Biochemist: The target is 7,8-dihydroneopterin aldolase from a Chloroflexota bacterium: MNHSSDRIILNEMNFFAYHGVYPDEKKNGQNFIVDLELYTDLSTAGKSDNLKHTIDYSNVYEIIKQIMETSSKNLLESLCEEISKTLLESFKISSVRIKIKKPDIKLSGDEIGYAAIEIFRTKI

The starting antibody Fv, numbered sequentially along each chain, is: VH: EVQLVESGGGLVQPGGSLRLSCAASGLTLIFYIMSWVRQAPGKGLEWVSVFIFKGKTNNADSVKGRFTISRDNSKNTLYLQMNSLRAEDTAVYYCARTSFGGDMDVWGQGTTVTVSS VL: DIQMTQSPSSLSASVGDRVTITCRASQSINSYLNWYQQKPGKAPKLLIYADTSLESGVPSRFSGSGSGTDFTLTISSLQPEDFAIYYCQEGDLDEGTFTFGPGTKVDIK

Predicted structure:
Amino acid sequence: MNHSSDRIILNEMNFFAYHGVYPDEKKNGQNFIVDLELYTDLSTAGKSDNLKHTIDYSNVYEIIKQIMETSSKNLLESLCEEISKTLLESFKISSVRIKIKKPDIKLSGDEIGYAAIEIFRTKI
Amino acid sequence: EVQLVESGGGLVQPGGSLRLSCAASGLTLIFYIMSWVRQAPGKGLEWVSVFIFKGKTNNADSVKGRFTISRDNSKNTLYLQMNSLRAEDTAVYYCARTSFGGDMDVWGQGTTVTVSS
Amino acid sequence: DIQMTQSPSSLSASVGDRVTITCRASQSINSYLNWYQQKPGKAPKLLIYADTSLESGVPSRFSGSGSGTDFTLTISSLQPEDFAIYYCQEGDLDEGTFTFGPGTKVDIK
């Protein structure tokens, strides 16, 4: 049976942080919303009902929180790269999809819903 | 690409203190679980200490109360403060990156601590 | 407290031999069992993690098996570079504790 699309999902993780290229972003901060998919075979945990056979997503959250709250990056692309690298090195997963939103962004003084970067990375 | 380099070992008298350092490159230490593991001359591996998230740490019973693991985020360096040293603390000390599965996939080369009169 | 033993403590073997090393826990472990290789003067190297999973870059002649209290590392056809000491290890991040076995030395015959 092919389980290549099995994944653990953490969506709508909200962080207040100081990422961005503009001075007021760096000074005042803003909210960021992170959506995450971790690709791993879930069949063993599903059969055994044993937490050891899956990934404890509270540990995943703590890594993301640490990176989001202790870093100051210019670009969302850089945040996405750091988070994906750290997760792939820390957990036994095949790939990760990560999306980071700026929900309070204004373009030309106008409010929009959000701007976001989404990447997909595979363990080498 | 990922490297861990231990330093700070040396000769010390019983009851003395040393601080070991583990400098990391190719990773940002504060995002990872880190351990210290030691090996006495001619003996096996013995886990010593772990640093987890939120400053959660734990020490092996043999060193509890005497050793303290810490890190300096600005220097990307892990430390092991060793106090009240005893002859049985004589060993090569390794730092290692520890995964959430409990395995240690990246190791430094080790630094030697000798405790003797 | 969990005690780990390894059997045999040492062995001599020839290139091409099938080698089996056993690790036994004093009680059933709730964590993963990992295997390491260590050569003289070098740091340990991870071979097997999560009981049976082969670490990247490790030759397929290495395999892990077992569960509960009894675990086995197998080298299907011993090579000259495999003469080393092999350690098993369990680690429990919830307890924050890690235990290594005493090691098994594999020597050239």

Structural biologist: All the structures and binding effects here come from computation, not measurement.

Biochemist: How does heavy-chain F100L change affinity for the target?

Structural biologist: It is predicted to lower it sharply. F100, in CDR-H3, packs against target N59, I63, S90 and F91, and its backbone hydrogen-bonds to that of S90. The leucine variant has no reliable pose. Leucine is still hydrophobic, so I infer that the ring's size and flat shape matter. We keep the starting sequence as the working design.

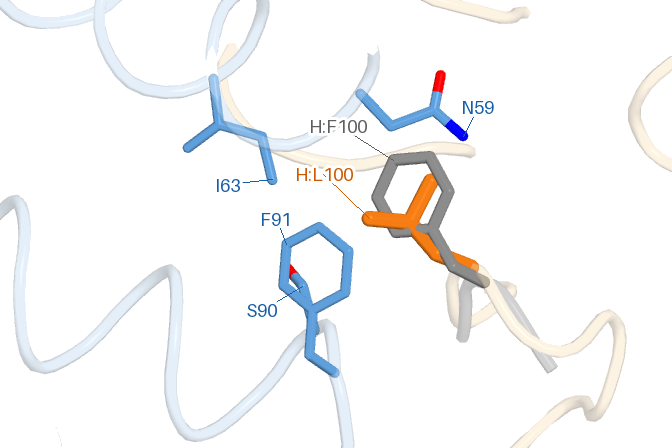
Heavy-chain F100L beside target N59, I63, S90 and F91, with the old side chain gray, the new one orange and target residues blue. Throughout, dashed lines are the polar contacts of just the one model drawn; some don't hold up in repeat predictions, and the text doesn't count them.

Biochemist: Is heavy-chain R97H an upgrade or a downgrade?

Structural biologist: A predicted downgrade, so R97 stays. This CDR-H3 arginine lies against target E89 and forms a salt bridge with it. The variant cannot be placed with confidence, but histidine is shorter and mostly uncharged, so it probably cannot sustain that pairing.

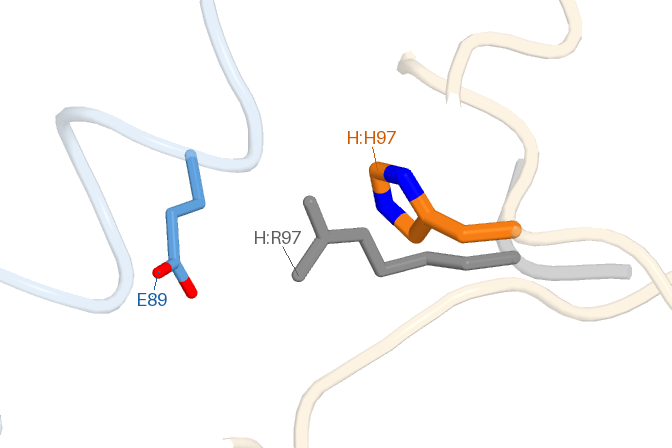
Heavy-chain R97H with target E89.

Biochemist: Is heavy-chain Y32W with light-chain Y49I likely to gain or lose affinity?

Structural biologist: It is expected to lose a great deal, and neither is kept. Heavy-chain Y32, in CDR-H1, rests on target T86 and E89 and hydrogen-bonds to E89. Light-chain Y49, in the framework, lies against target K92. Tryptophan adds bulk and lacks the hydroxyl, while isoleucine gives up a ring. With both changed and no dependable pose, I cannot divide the blame.

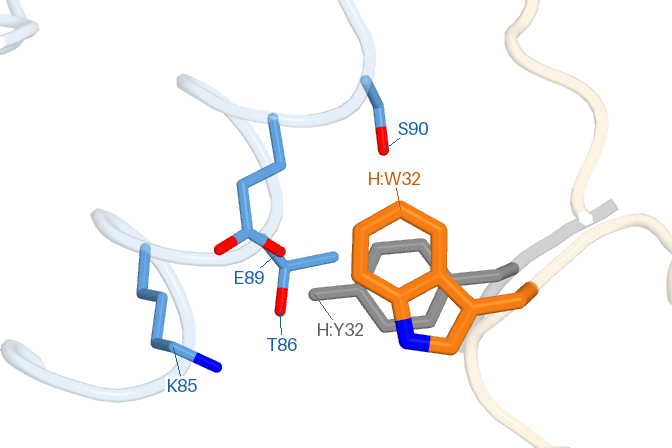
Heavy-chain Y32W near target K85, T86, E89 and S90.

Biochemist: Does heavy-chain F100N with light-chain S31D weaken or strengthen the association?

Structural biologist: It weakens it greatly in the prediction, leaving no convincing pose, so both are dropped. Light-chain S31 only grazes target K52, whereas heavy-chain F100 covers a partly hydrophobic patch that a small, polar asparagine should suit poorly. I suspect F100N, though the pair does not isolate it.

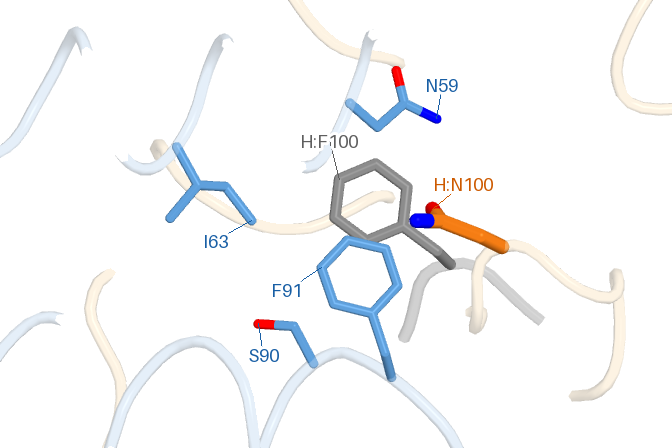
Heavy-chain F100N with target N59, I63, S90 and F91.

Biochemist: Should heavy-chain F31W be considered a gain-of-binding variant?

Structural biologist: No, predicted binding is about neutral. Like phenylalanine, this CDR-H1 tryptophan packs on target Q66, I67 and E82, and it adds a hydrogen bond to T70. Heavy-chain I30 also reaches target T70 and light-chain A50 reaches target K92, while light-chain Y32 stops packing on target K52. A larger ring seems to fit without a net benefit, so F31 stays.

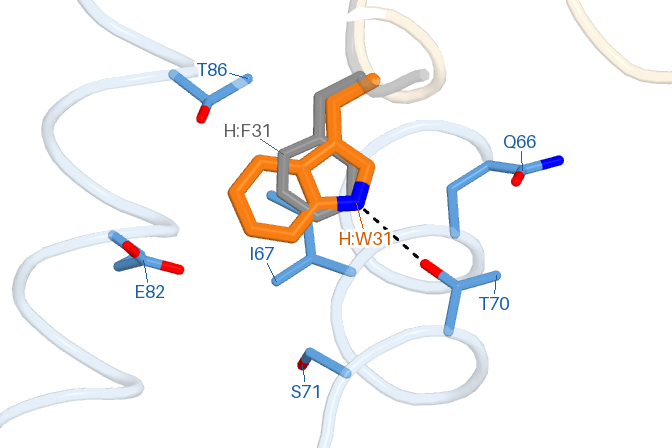
Heavy-chain F31W among target Q66, I67, T70, S71, E82 and T86.

Biochemist: Do heavy-chain T28D and Y32W strengthen or weaken the complex?

Structural biologist: They are predicted to weaken it severely, and we keep neither. T28 just brushes target E82, so aspartate could bring like charges together. Y32W again removes the tyrosine that bonds to target E89. Both variants containing it lack a trustworthy pose, which casts suspicion on the tryptophan without isolating it.

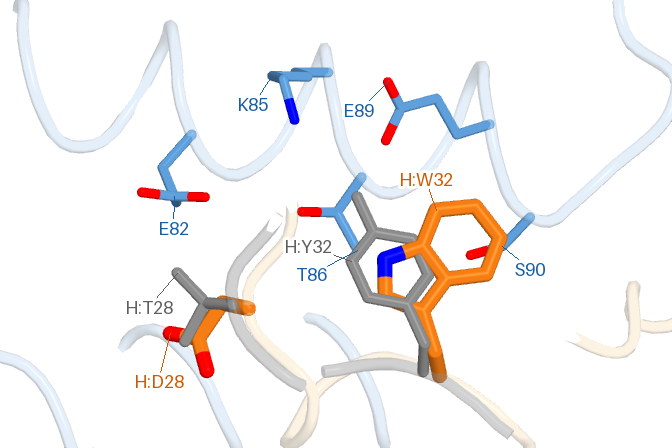
Heavy-chain Y32W and T28D, laid onto the earlier design's pose, near target E82, K85, T86, E89 and S90.

Biochemist: How do heavy-chain F53S and F100R, with light-chain N30D, change affinity?

Structural biologist: They probably lower it drastically, and the computed pose is uncertain. Heavy-chain F53, in CDR-H2, lies on target E62 and I63, and F100 also covers I63. Trading both rings for polar side chains plausibly leaves that isoleucine poorly covered. Light-chain N30 touches target K52, where an acid might suit, but any benefit is hidden. The working design is unchanged.

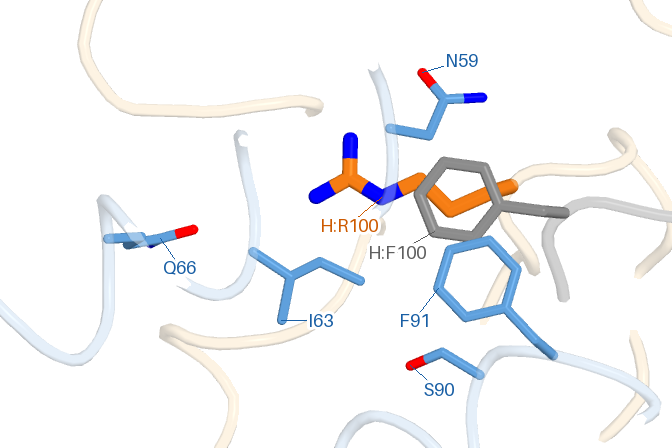
Heavy-chain F100R with target N59, I63, Q66, S90 and F91.

Biochemist: Is heavy-chain F31V an upgrade or a downgrade?

Structural biologist: A large predicted downgrade, with no settled pose, so it is discarded. Valine is probably too short to span target Q66, I67 and E82. Since tryptophan is tolerated, the position seems to need a broad side chain.

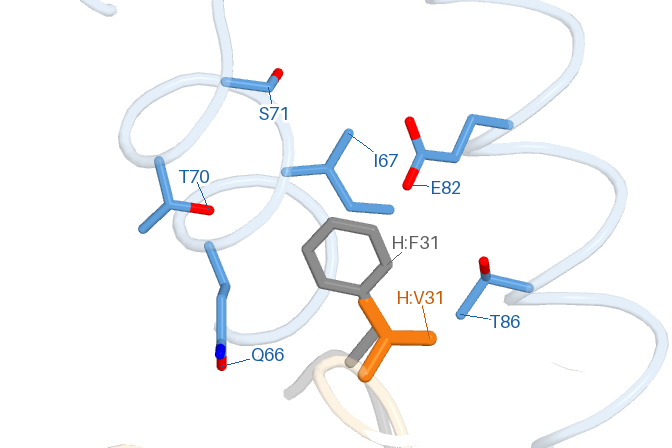
Heavy-chain F31V among target Q66, I67, T70, S71, E82 and T86.

Biochemist: Are heavy-chain L27H and F100I likely to gain or lose affinity?

Structural biologist: They are expected to lose heavily, and both are set aside. L27 has only a glancing contact with target K85, though histidine could disturb its loop. Branched isoleucine is unlikely to reproduce the F100 ring's fit against target I63 and F91. That echoes F100L, but there is no firm pose and the effects are not separable.

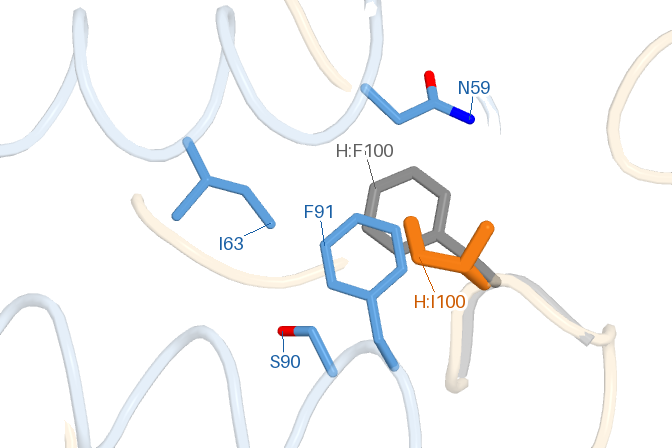
Heavy-chain F100I with target N59, I63, S90 and F91.

Biochemist: Does light-chain Y32L weaken or strengthen the association?

Structural biologist: It strengthens it in the prediction and joins the working design. This CDR-L1 tyrosine packs on target K52 and H53 and hydrogen-bonds to the K52 backbone, whereas leucine hardly reaches K52. The contacts do not explain the gain, but the tyrosine appears dispensable.

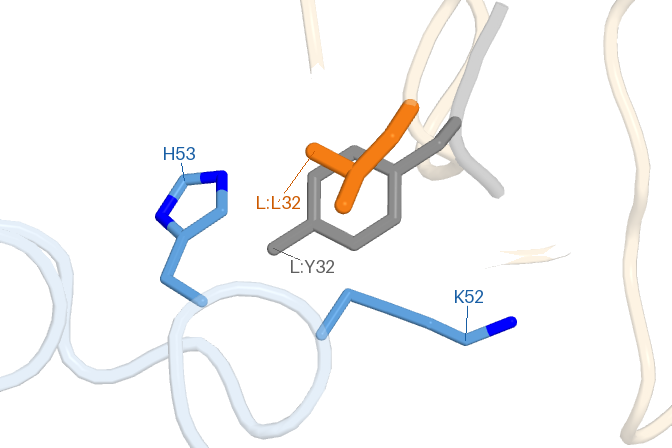
Light-chain Y32L beside target K52 and H53.

Biochemist: Do heavy-chain G26E and S99A, with light-chain E55Q, make a gain-of-binding variant?

Structural biologist: No, computed binding is roughly unchanged, so none is adopted. Heavy-chain position 26 loses its backbone hydrogen bond to target K85, and the glutamate finds no lasting partner. Heavy-chain S99 skims target E89, S90 and K92, while alanine settles against S90. Light-chain position 55 makes no steady contact either way, and heavy-chain D103 loses its salt bridge to target K92. Gains and losses may cancel.

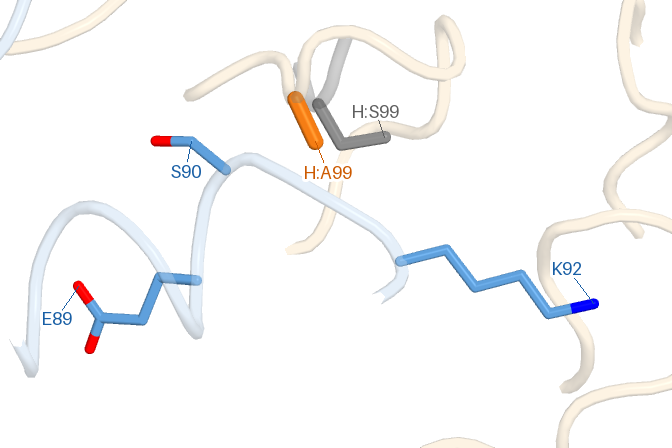
Heavy-chain S99A near target E89, S90 and K92.

Biochemist: Do heavy-chain F53L and S99A, with light-chain Y49I, strengthen or weaken the complex?

Structural biologist: They are predicted to strengthen it, and all three are carried forward. Heavy-chain F53 touches target E62, I63 and Q66 in the working design, while leucine keeps only the hydrophobic I63. Heavy-chain A99 again packs on target S90. Light-chain I49 lets go of target K92, light-chain A50 moves against it, and the heavy-chain D103 salt bridge to it disappears. A snugger fit is possible, but no single mutation can be credited.

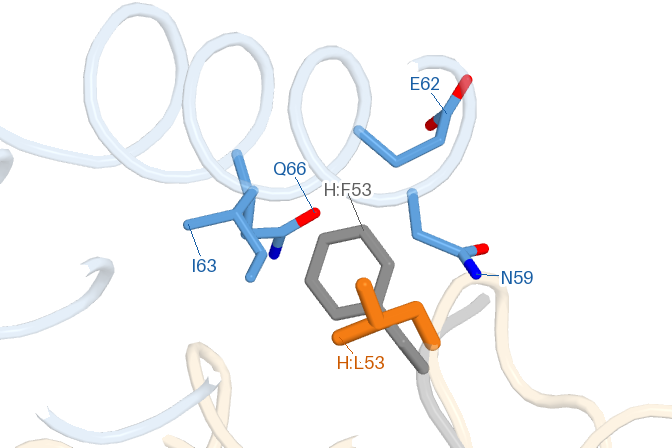
Heavy-chain F53L with target N59, E62, I63 and Q66.

Biochemist: How does heavy-chain Y32R with light-chain S56R change affinity?

Structural biologist: It is predicted to lower it steeply, so neither stays. Heavy-chain Y32 now packs on and hydrogen-bonds to both target T86 and E89. Arginine keeps the T86 contacts and forms a salt bridge with E89, but brings positive charge close to target K85. Light-chain R56 packs on target I124 and bonds to its backbone, where serine barely reaches. Repulsion and the missing ring may outweigh these new bonds.

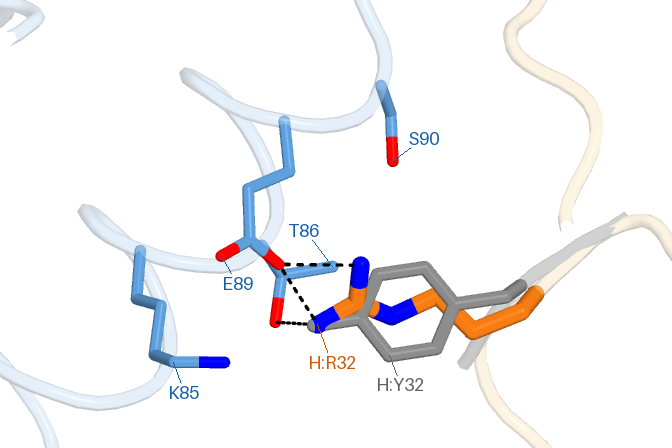
Heavy-chain Y32R near target K85, T86, E89 and S90.

Biochemist: Is heavy-chain D105N with light-chain E55Q an upgrade or a downgrade?

Structural biologist: A predicted upgrade, and both enter the working design. Heavy-chain D105, in CDR-H3, only brushes target E89, while asparagine hydrogen-bonds to its backbone. An amide can donate that bond and avoids placing one acid near another, which may explain the gain. Light-chain position 55 still has no stable target contact, and light-chain I49 now packs on target K92. An indirect contribution from E55Q remains possible.

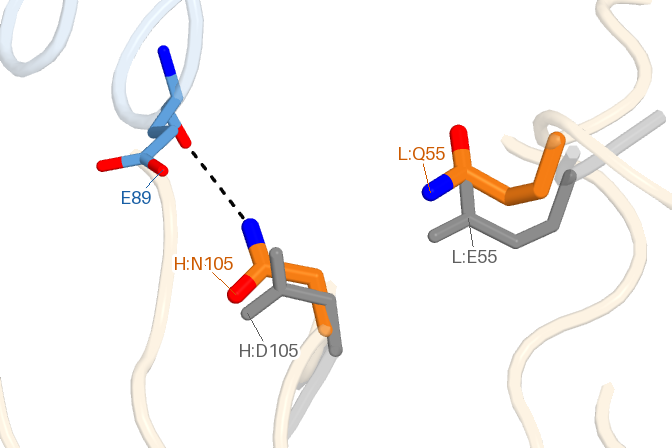
Heavy-chain D105N and light-chain E55Q, shown with target E89.

Biochemist: Are light-chain S53P and S56R likely to gain or lose affinity?

Structural biologist: Likely neither; predicted affinity holds, and we keep both serines. In CDR-L2, proline loses the faint touch of S53 on target K92, and packing on that lysine passes from light-chain I49 and A50 to T52. Position 56 now lies against target I124 as either serine or arginine. This tolerance points to heavy-chain Y32R as the likelier cause of the earlier loss with S56R.

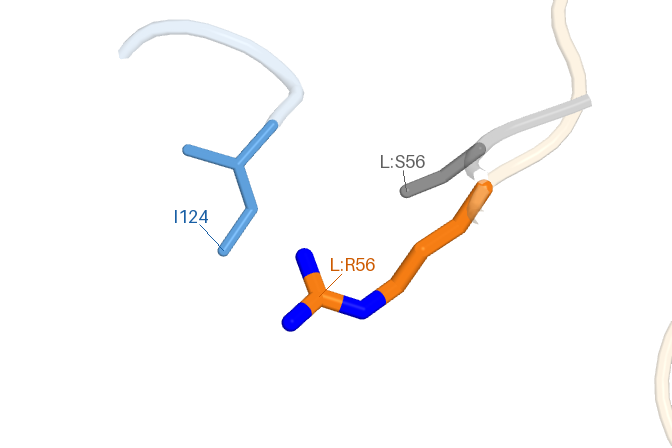
Light-chain S56R beside target I124.

Biochemist: Do heavy-chain Y32K and L53M, with light-chain S56P, weaken or strengthen the association?

Structural biologist: They weaken it greatly in the prediction, with no credible pose, and are dropped. Lysine replaces the tyrosine bonded to target T86 and E89 and could, like arginine, repel target K85. Methionine alters the contact with target I63, and proline constrains the loop at target I124. I suspect Y32K most, without being able to isolate it.

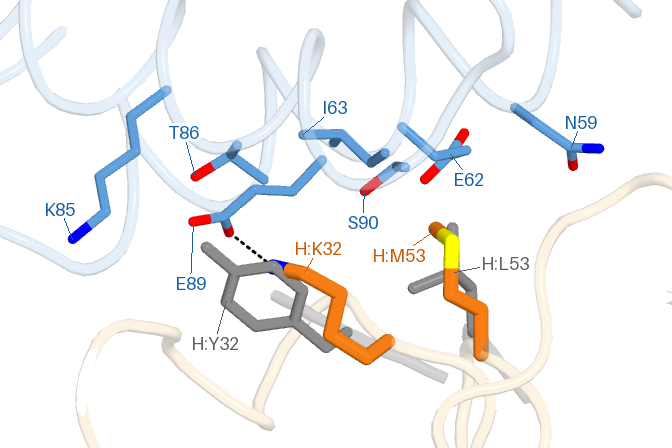
Heavy-chain Y32K and L53M near target N59, E62, I63, K85, T86, E89 and S90.

Biochemist: Which design is best overall?

Structural biologist: The one with heavy-chain F53L, S99A and D105N and light-chain Y32L, Y49I and E55Q. It is predicted to bind far better than the start, with a confidently modelled interface: VH: EVQLVESGGGLVQPGGSLRLSCAASGLTLIFYIMSWVRQAPGKGLEWVSVFILKGKTNNADSVKGRFTISRDNSKNTLYLQMNSLRAEDTAVYYCARTAFGGDMNVWGQGTTVTVSS VL: DIQMTQSPSSLSASVGDRVTITCRASQSINSLLNWYQQKPGKAPKLLIIADTSLQSGVPSRFSGSGSGTDFTLTISSLQPEDFAIYYCQEGDLDEGTFTFGPGTKVDIK

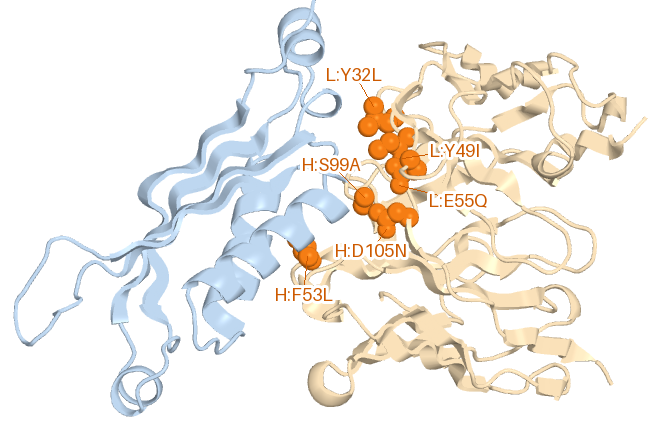
The whole final complex, with the target pale blue, the binder pale orange and side chains that differ from the start as orange spheres.

Biochemist: What does this target want from a binder?

Structural biologist: The predictions favor heavy-chain aromatics against its helices: phenylalanine at 100 over target I63 and F91, phenylalanine or tryptophan at 31 over target Q66 and I67, and tyrosine at 32 bonding to target T86 and E89. They also favor heavy-chain R97 pairing with target E89 and a neutral amide at 105 bonding to that residue's backbone.

Around this core, heavy-chain L53 covers target I63, A99 meets target S90, K54 pairs with target E62, and the G26 backbone bonds to target K85. Light-chain D92 and D94 form salt bridges with target K52, while I49 and A50 lie against target K92. Aliphatic side chains suffice at heavy-chain 53 and light-chain 32 and 49.

The predictions argue against losing the ring at heavy-chain 31 or 100, or swapping R97 for histidine. Less certainly, since those mutations never come alone, they disfavor tryptophan or positive charge at heavy-chain 32, close to target K85.